Interviewer: The target is a lipocalin-like domain-containing protein from Flavobacterium, with this sequence: MKKIVRILGVTLSLIVLASCSKDDDNNPDTGVTESNLKGTYAYTSVSVQEAVDLNGDGVKNNDLKKEGYKICTLDNLIEITEKNYSFVLQGTQCSSSETPIVFTYKLDKDKKTITLLLDGQNAGELTNIEFFDFNGTKTYQYQSYDADLKQNVVYGMTATK

The starting design is a 94-residue minibinder: MNLVEEAIEELEELLESDDLDDEDREAVREAIELLRKVDPDSVSWSSPNAKIFLIVTIVDLIAEIIAEAASGGDPKEKRKQLRSFIDGLRYLVN

Modelled complex:
């Protein structure tokens, strides 16, 4: 019986915590998490800081789609599940024997980095990950270094609905 | 030559296309208006943000809408995405 009087102070604290928990569960910046990233995506932007001429037309572009950069790879979809980061083949084939690539992955939320794993070995890193929701259109952006271009490539992905 | 100035120049060139309908022309003019409000120094390549995504994607979508319309297609889904991204750009510059 004497415990009940002191429980009132705990009850007030619990009400405040419960309200904060519900607001925090609906994170306003929709952070970089597996839950937010799950889905199927298409490449909708591919860009670089230092403009390049890859198609030999004498014009340098920051937008690599104008340069024909990796078209047969970039017309595929990306499927992200709890455990897998997968390239789903569609459109133009890079070769007649091309097969889907299924990576496992690890997300480091603090560094905003995905490490892709193939047979348990590092197969690449996606860095500077950002997640954006444009009026219900889920998107994410990441970087990956291209040794041939000697710079990071910035990829933008849009959820297919 | 910065990403914003290049995007504006390209959109102004795309406005010359005969394959834009009136609604698409107004969307392109809206995109140009918004891009003129973007501070080029706010576009960060070392810590990329939504501005790089929106600038590149809006220009590419408009070009794709023109190409599909010119070939007799119906770019309905691309127009829907374009509206989402233009609205996103408006939010970021206001």
């Amino acid at each position: 019986m004497k415990k009940i009087v002191r429980i009132l102070g705990v009850t007030l604290s619990l009400i405040v915590l419960a309200s904060c928990s519900k607001d925090d569960d609906n994170n306003p910046d929709t952070g970089v998490t597996e839950s937010n990233l799950k889905g199927t995506y298409a490449y909708t932007s591919v860009s670089v800081q230092e403009a390049v001429d890859l198609n030999g037309d004498g014009v340098k572009n920051n937008d690599l789609k104008k340069e024909g950069y990796k078209i047969c790879t970039l017309d595929n979809l990306i499927e992200i599940t709890e455990k897998n980061y997968s390239f789903v083949l569609q459109g133009t084939q890079c070769s007649s024997s091309e097969t889907p690539i299924v990576f496992t992955y690890k997300l480091d939320k603090d560094k905003k980095t995905i490490t892709l794993l193939l047979d348990g070995q590092n197969a690449g890193e996606l860095t500077n990950i950002e997640f954006f929701d444009f009026n219900g259109t889920k998107t994410y952006q990441y970087q990956s270094y291209d040794a041939d271009l000697k710079q990071n490539v910035v990829y933008g992905m849009t959820a297919t609905k | 030559m910065n990403l914003v100035e290049e995007a504006i120049e390209e959109l102004e060139e795309l406005l010359e296309s005969d394959d834009l309908d009136d609604e698409d022309r107004e969307a392109v003019r809206e995109a140009i208006e918004l891009l003129r409000k973007v501070d080029p120094d706010s576009v960060s390549w070392s810590s990329p943000n939504a501005k790089i995504f929106l600038i590149v994607t809006i220009v590419d979508l408009i070009a794709e809408i023109i190409a599909e319309a010119a070939s007799g297609g119906d770019p309905k889904e691309k127009r829907k995405q374009l509206r989402s991204f233009i609205d996103g750009l408006r939010y970021l510059v206001n």

Where do the two meet?

Designer: Mostly on the target's strands, which offer the aromatic F132 and F134 beside polar residues such as T44, S45, T139 and Q141. The binder covers this face with helix 3, the loop before it and part of helix 4. At the edge of the site, binder E10 and E64 form salt bridges with target K66 and K65. All the structures and binding outcomes here come from computation, not from measurement.

Interviewer: Each step starts from the best design so far. What does D60→N do in the binder's helix 3?

Designer: Predicted affinity is higher. The aspartate sits near target D63, one negative charge beside another. Asparagine is about the same size but neutral, and it hydrogen-bonds to the backbone of target T44, so it probably replaces repulsion with attraction. Binder E6 also gains contacts with target N61 and N62. N60 is carried forward.

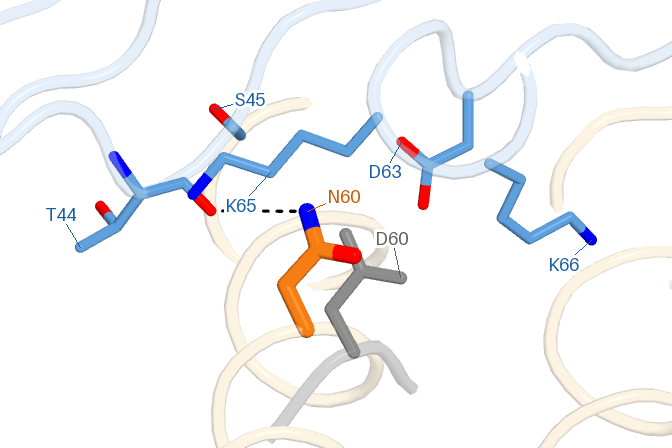
Binder D60→N near target T44, D63 and K65, with the old side chain gray, the new one orange and target residues blue. These views use one predicted model apiece and draw its polar contacts as dashes; the text goes by what most predictions agree on, which may be fewer bonds.

Interviewer: What about W45→F, in the loop before helix 3?

Designer: It is predicted to be deleterious. Phenylalanine lies against the same target residues as tryptophan, S47, V48, Q49 and V154, and a backbone hydrogen bond to target Q143 appears. Those contacts don't explain the loss, though the smaller ring may cover the patch less fully. W45 stays.

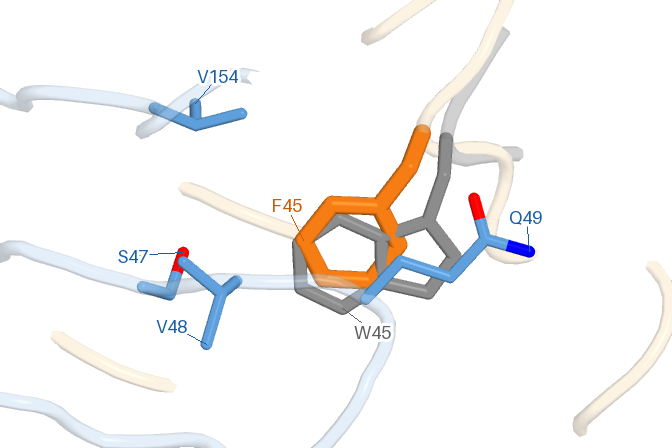
Binder W45→F beside target S47, V48, Q49 and V154.

Interviewer: And E6→F, in helix 1?

Designer: Predicted affinity is much lower. The glutamate rests against target N61 and N62, hydrogen-bonds to the backbone of N62 and pairs with target K66. Phenylalanine keeps only the packing against N61. Binder N60 gains a hydrogen bond to target D63, but a nonpolar ring seems a poor exchange for a carboxylate at this polar edge. E6 is retained.

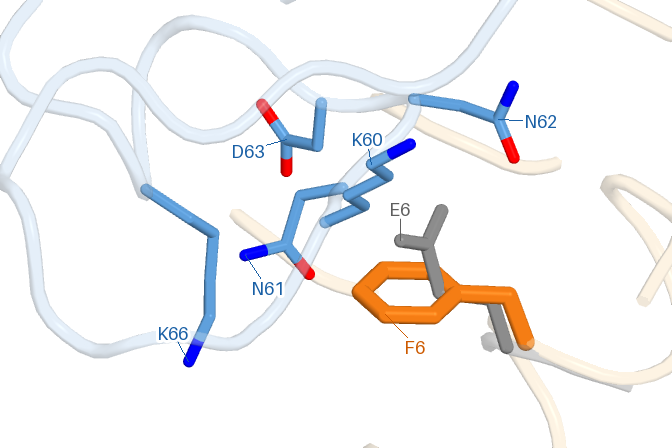
Binder E6→F with target N61, N62 and K66.

Interviewer: How does the design respond to I52→E in helix 3 together with Y91→L in helix 4?

Designer: The pair lowers predicted affinity. I52 only grazes target S47, Q141 and V154, whereas the glutamate hydrogen-bonds to Q141. Leucine at 91 loses the tyrosine's contact with target D25. The binder shifts, bringing its W45 to target N62 and taking its E6 away from N61 and N62. Either mutation could be responsible, and neither is kept.

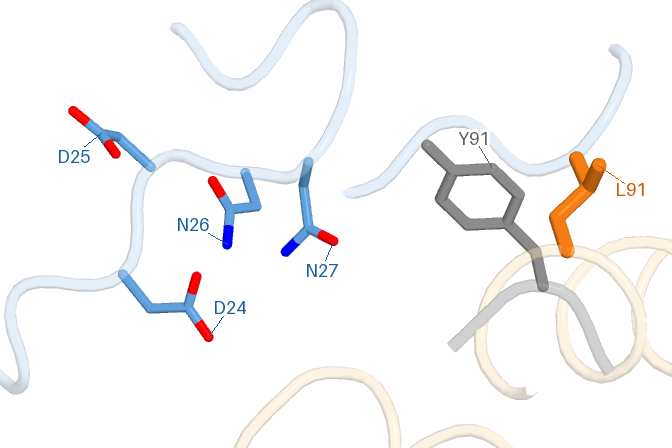
Binder Y91→L, one mutation of the pair, near target D24, D25, N26 and N27.

Interviewer: What happens with Y91→H and L92→R, neighbors in helix 4?

Designer: Together they are predicted to be strongly deleterious. Histidine trades the packing on target D25 for a hydrogen bond to target N26. L92 has no consistent partner on the target, and arginine only brushes F132 and F134 there. Again the binder moves and its E6 leaves target N61 and N62. A charge beside those aromatic rings may be unwelcome, but the two effects can't be separated. Both are dropped.

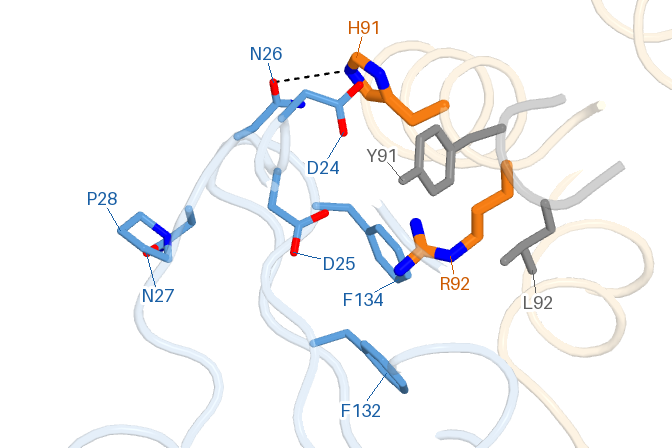
Binder Y91→H and L92→R with target D25, N26, F132 and F134.

Interviewer: Take F53→V in helix 3 with G88→N in helix 4.

Designer: Predicted affinity falls sharply, and the binder has no reliable placement. In the best design so far, F53 lies against target F134, T139 and G156, with a backbone hydrogen bond to Q141, while G88 just reaches target F134. Valine could leave a gap, and asparagine could crowd a spot where glycine needs little room. Those are guesses about a combined change, which is discarded.

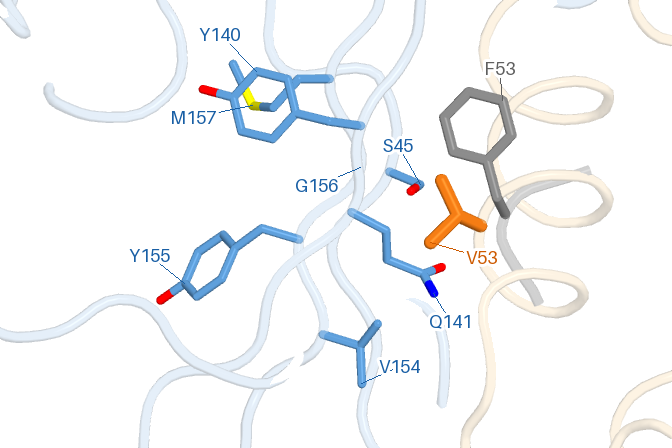
Binder F53→V, laid onto the earlier design's pose, near target S45, Q141, V154 and G156.

Interviewer: What does T57→I do, further along helix 3?

Designer: This mutation is predicted to be highly deleterious, with no dependable complex emerging. The threonine makes only light contact with target T44, S45 and T158, all of which carry hydroxyls. Isoleucine removes the binder's own hydroxyl and adds bulk, which probably suits such polar surroundings badly. T57 remains.

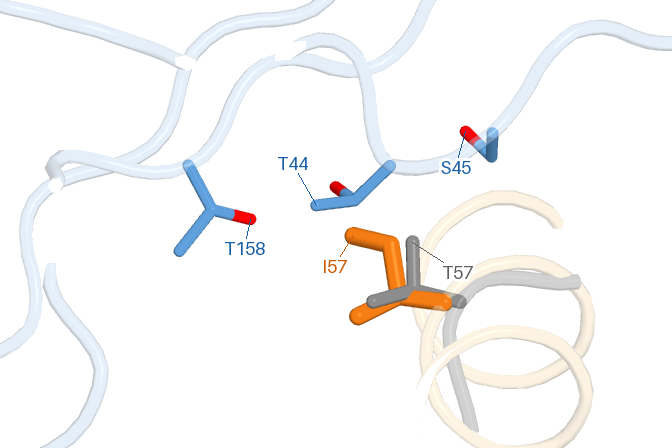
Binder T57→I, laid onto the earlier design's pose, beside target T44, S45 and T158.

Interviewer: Suppose N60→D is combined with F85→M in helix 4.

Designer: Then predicted affinity is far lower, and the binding position is uncertain. The mutations remove the amide that bonds to the backbone of target T44 and the ring that lies on target F134, T137, T139 and T158. The opening step already favors asparagine over aspartate, so this says little about methionine alone. Neither goes forward.

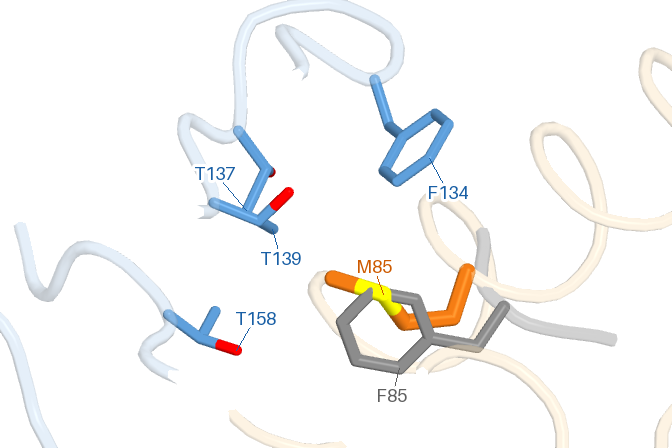
Binder F85→M, one mutation of the pair, with target F134, T137, T139 and T158.

Interviewer: How about F53→Y on its own?

Designer: A large drop in affinity is predicted. Tyrosine hydrogen-bonds to target T139 and packs against T139, Q141 and G156, but the phenylalanine's contact with target F134 disappears. The binder shifts, and its E6 loses target N61 and N62. Accommodating the extra hydroxyl seems to cost more than its bond returns, so F53 stays.

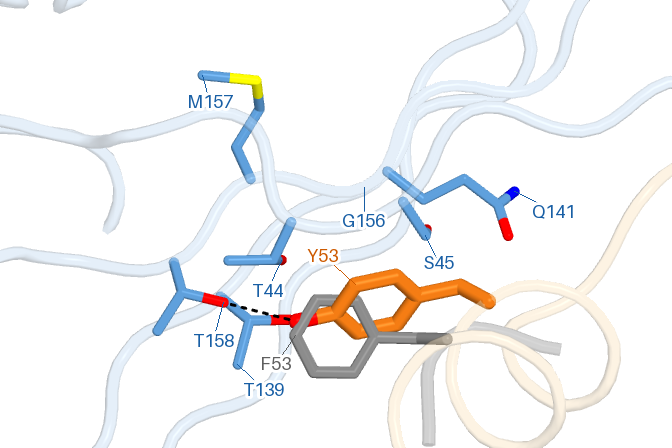
Binder F53→Y among target T139, Q141 and G156.

Interviewer: And N2→S, near the binder's N-terminus, along with N60→D?

Designer: That combination is predicted to be very deleterious. Serine loses a faint contact with target N62. The aspartate gives up the bond to the backbone of target T44 and forms a salt bridge with target K65, in a shifted pose that separates binder E6 from target N61 and N62. The aspartate is a likely contributor, given its earlier behavior, though serine may share the blame. Both are set aside.

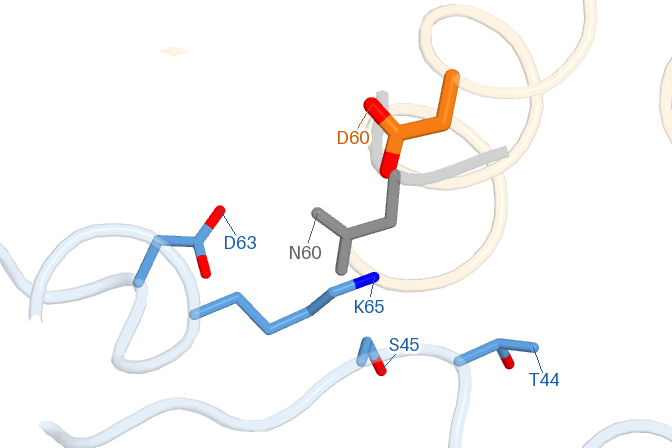
Binder N60→D, one mutation of the pair, near target T44, D63 and K65.

Interviewer: What does N60→E give?

Designer: Much lower predicted affinity, and no trustworthy pose. Glutamate is longer than asparagine and lacks the amide that can donate a hydrogen bond to the backbone of target T44. It also returns negative charge to the neighborhood of target D63. Both acidic residues therefore seem ill suited here, and N60 is kept.

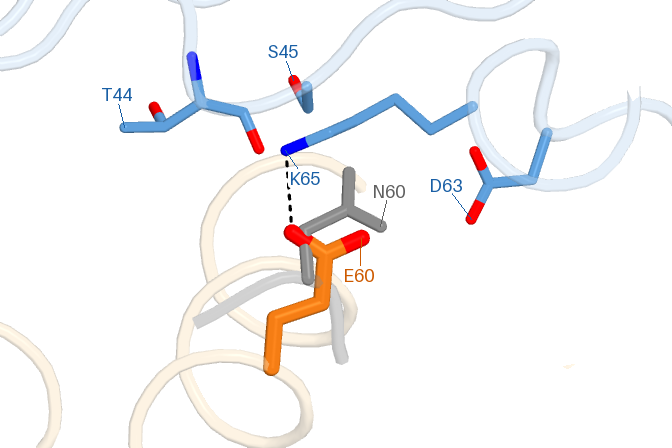
Binder N60→E with target T44, S45, D63 and K65.

Interviewer: What about A50→I in helix 3?

Designer: It is predicted to be severely deleterious, and the model can't place the binder with confidence. Alanine's methyl group already meets target F132. Although isoleucine is also hydrophobic, there may be no room for a larger, branched side chain. The alanine stays.

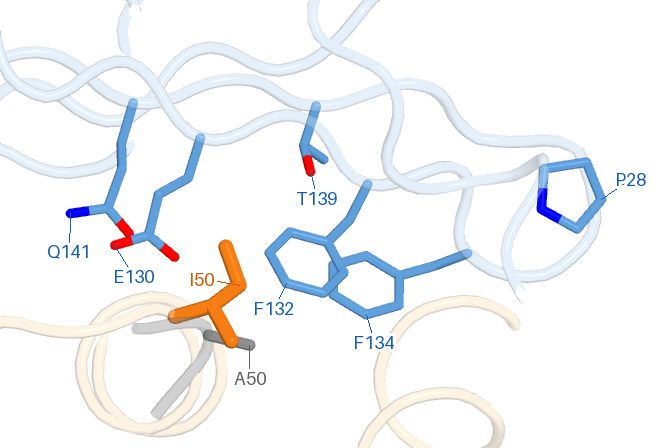
Binder A50→I near target F132, F134 and Q141.

Interviewer: And V56→F, in the same helix?

Designer: Predicted affinity rises. Valine touches target S45, while phenylalanine reaches target S47, N62 and D63, apparently bridging the strand and the nearby loop. Binder T57 also gains a hydrogen bond to target S45. Binder E6 loses its contacts with target N61 and N62, so their loss alone need not spoil a design. F56 joins N60 in the best design so far.

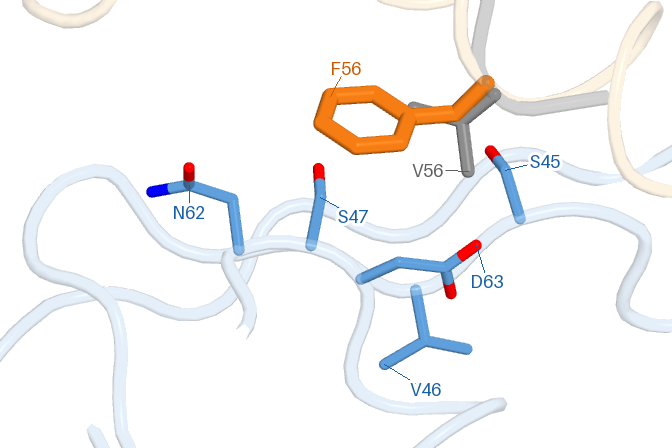
Binder V56→F beside target S45, S47, N62 and D63.

Interviewer: What follows from L3→F in helix 1 with S84→N in helix 4?

Designer: The pair is predicted to be beneficial. Phenylalanine packs against target N62, as leucine does. Asparagine preserves the serine's packing on target F134 and hydrogen bond to T137, and adds a bond to the backbone of F134. Binder E6 regains target N61 and N62, while binder E64 loses its salt bridge with target K65. Either the larger ring or the longer polar reach could explain the gain. Both are carried forward.

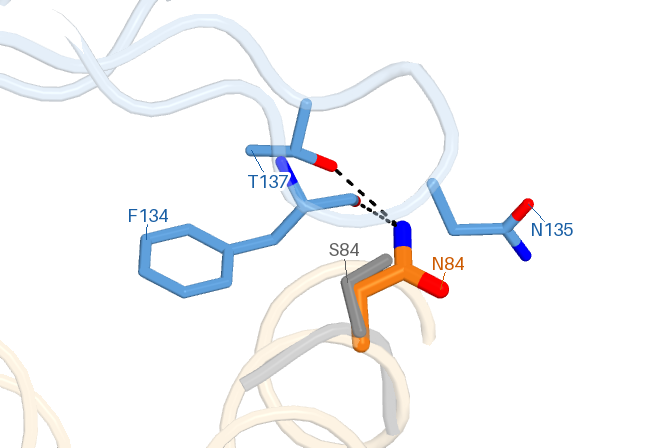
Binder S84→N, one mutation of the pair, with target F134, N135 and T137.

Interviewer: How does F53→Y fare in this background?

Designer: Predicted affinity is lower, though less drastically than before. Tyrosine again hydrogen-bonds to target T139 and loses target F134, despite gaining contacts with target S45 and Y140. Binder N49 loses its bond to target Q141, binder Q81 loses its bond to target A159, and binder E10 ends up near the like charge of target D63. In both backgrounds the hydroxyl seems to disturb the fit, and phenylalanine is retained.

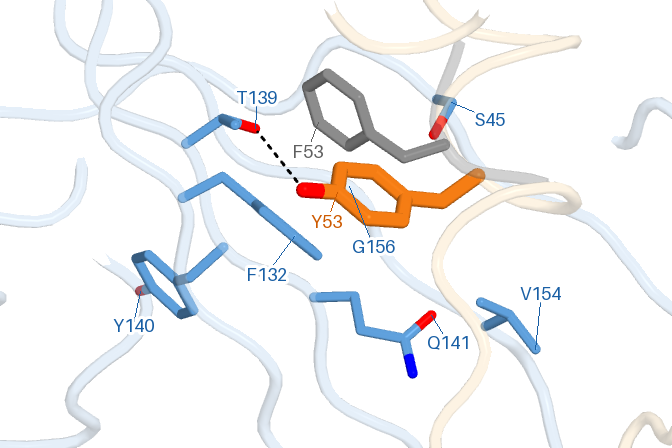
Binder F53→Y with target S45, F132, T139, Y140, Q141 and G156.

Interviewer: What does I52→L change?

Designer: It is predicted to be neutral. Isoleucine skims target S47, Q141 and V154, whereas leucine settles against V154, and binder P48 picks up contact with target Q141. This lightly engaged position appears to accept either hydrophobic shape. With no clear gain, I52 stays.

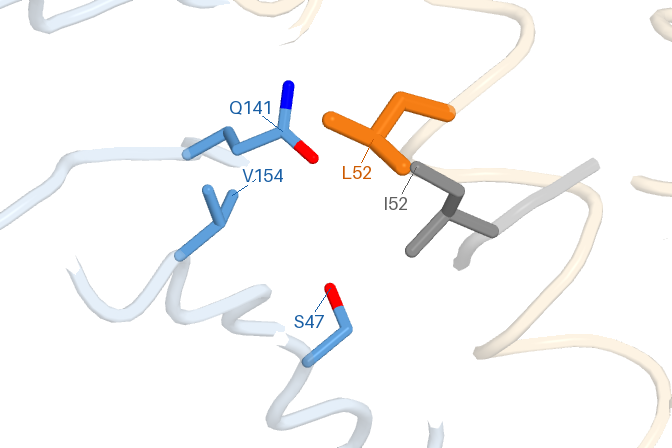
Binder I52→L near target S47, Q141 and V154.

Interviewer: And V59→R, in helix 3?

Designer: Predicted affinity is far lower. Valine makes marginal contact with target D63. Arginine might be expected to pair with that aspartate, but it lands near target K66, which is also positive. Binder E6 loses target N61 and N62 as well. Repulsion is a plausible cause, and the mutation is not kept.

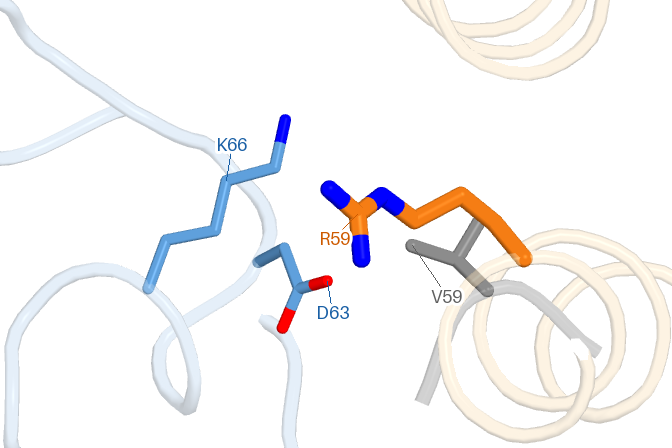
Binder V59→R beside target D63 and K66.

Interviewer: Which design comes out best overall?

Designer: The one carrying L3→F, V56→F, D60→N and S84→N. Its predicted affinity is much higher than the starting design's, and its interface is modelled with confidence. Its sequence is: MNFVEEAIEELEELLESDDLDDEDREAVREAIELLRKVDPDSVSWSSPNAKIFLIFTIVNLIAEIIAEAASGGDPKEKRKQLRNFIDGLRYLVN

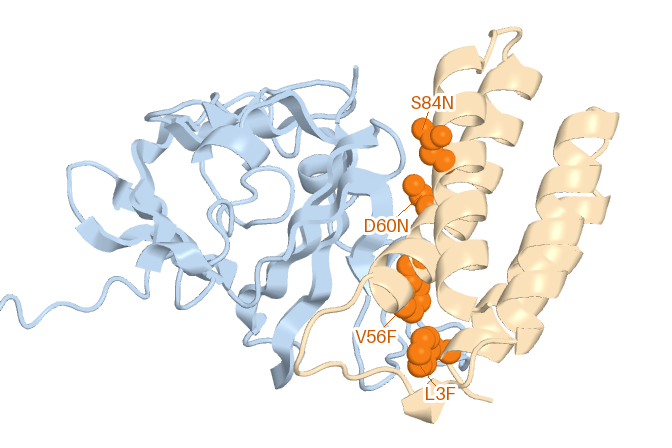
The whole final complex, with the target pale blue, the binder pale orange and side chains that differ from the start as orange spheres.

Interviewer: So what does this target want from a binder?

Designer: The predictions favor aromatic side chains spread across the strand face. Binder W45 covers target S47, V48, Q49 and V154, and binder F56 reaches from target S47 to N62 and D63. Binder F53, L54 and F85 gather around target F134, although L54 is never varied and F85 never alone. Position 53 prefers phenylalanine to tyrosine, position 50 prefers a small side chain against target F132, and position 52 accepts isoleucine or leucine.

Beside that packing, they favor neutral hydrogen-bonding residues: binder N60 for the backbone of target T44, and binder T57 for target S45. Binder N84 and F3 are supported as a pair. At the polar edge, glutamate suits binder position 6, near target N61, N62 and K66.

They disfavor an acid at binder position 60, arginine at 59, isoleucine at 50 or 57, and phenylalanine at 6 or 45. A new hydrogen bond or salt bridge is not enough by itself, since several variants gain one and still have lower predicted affinity.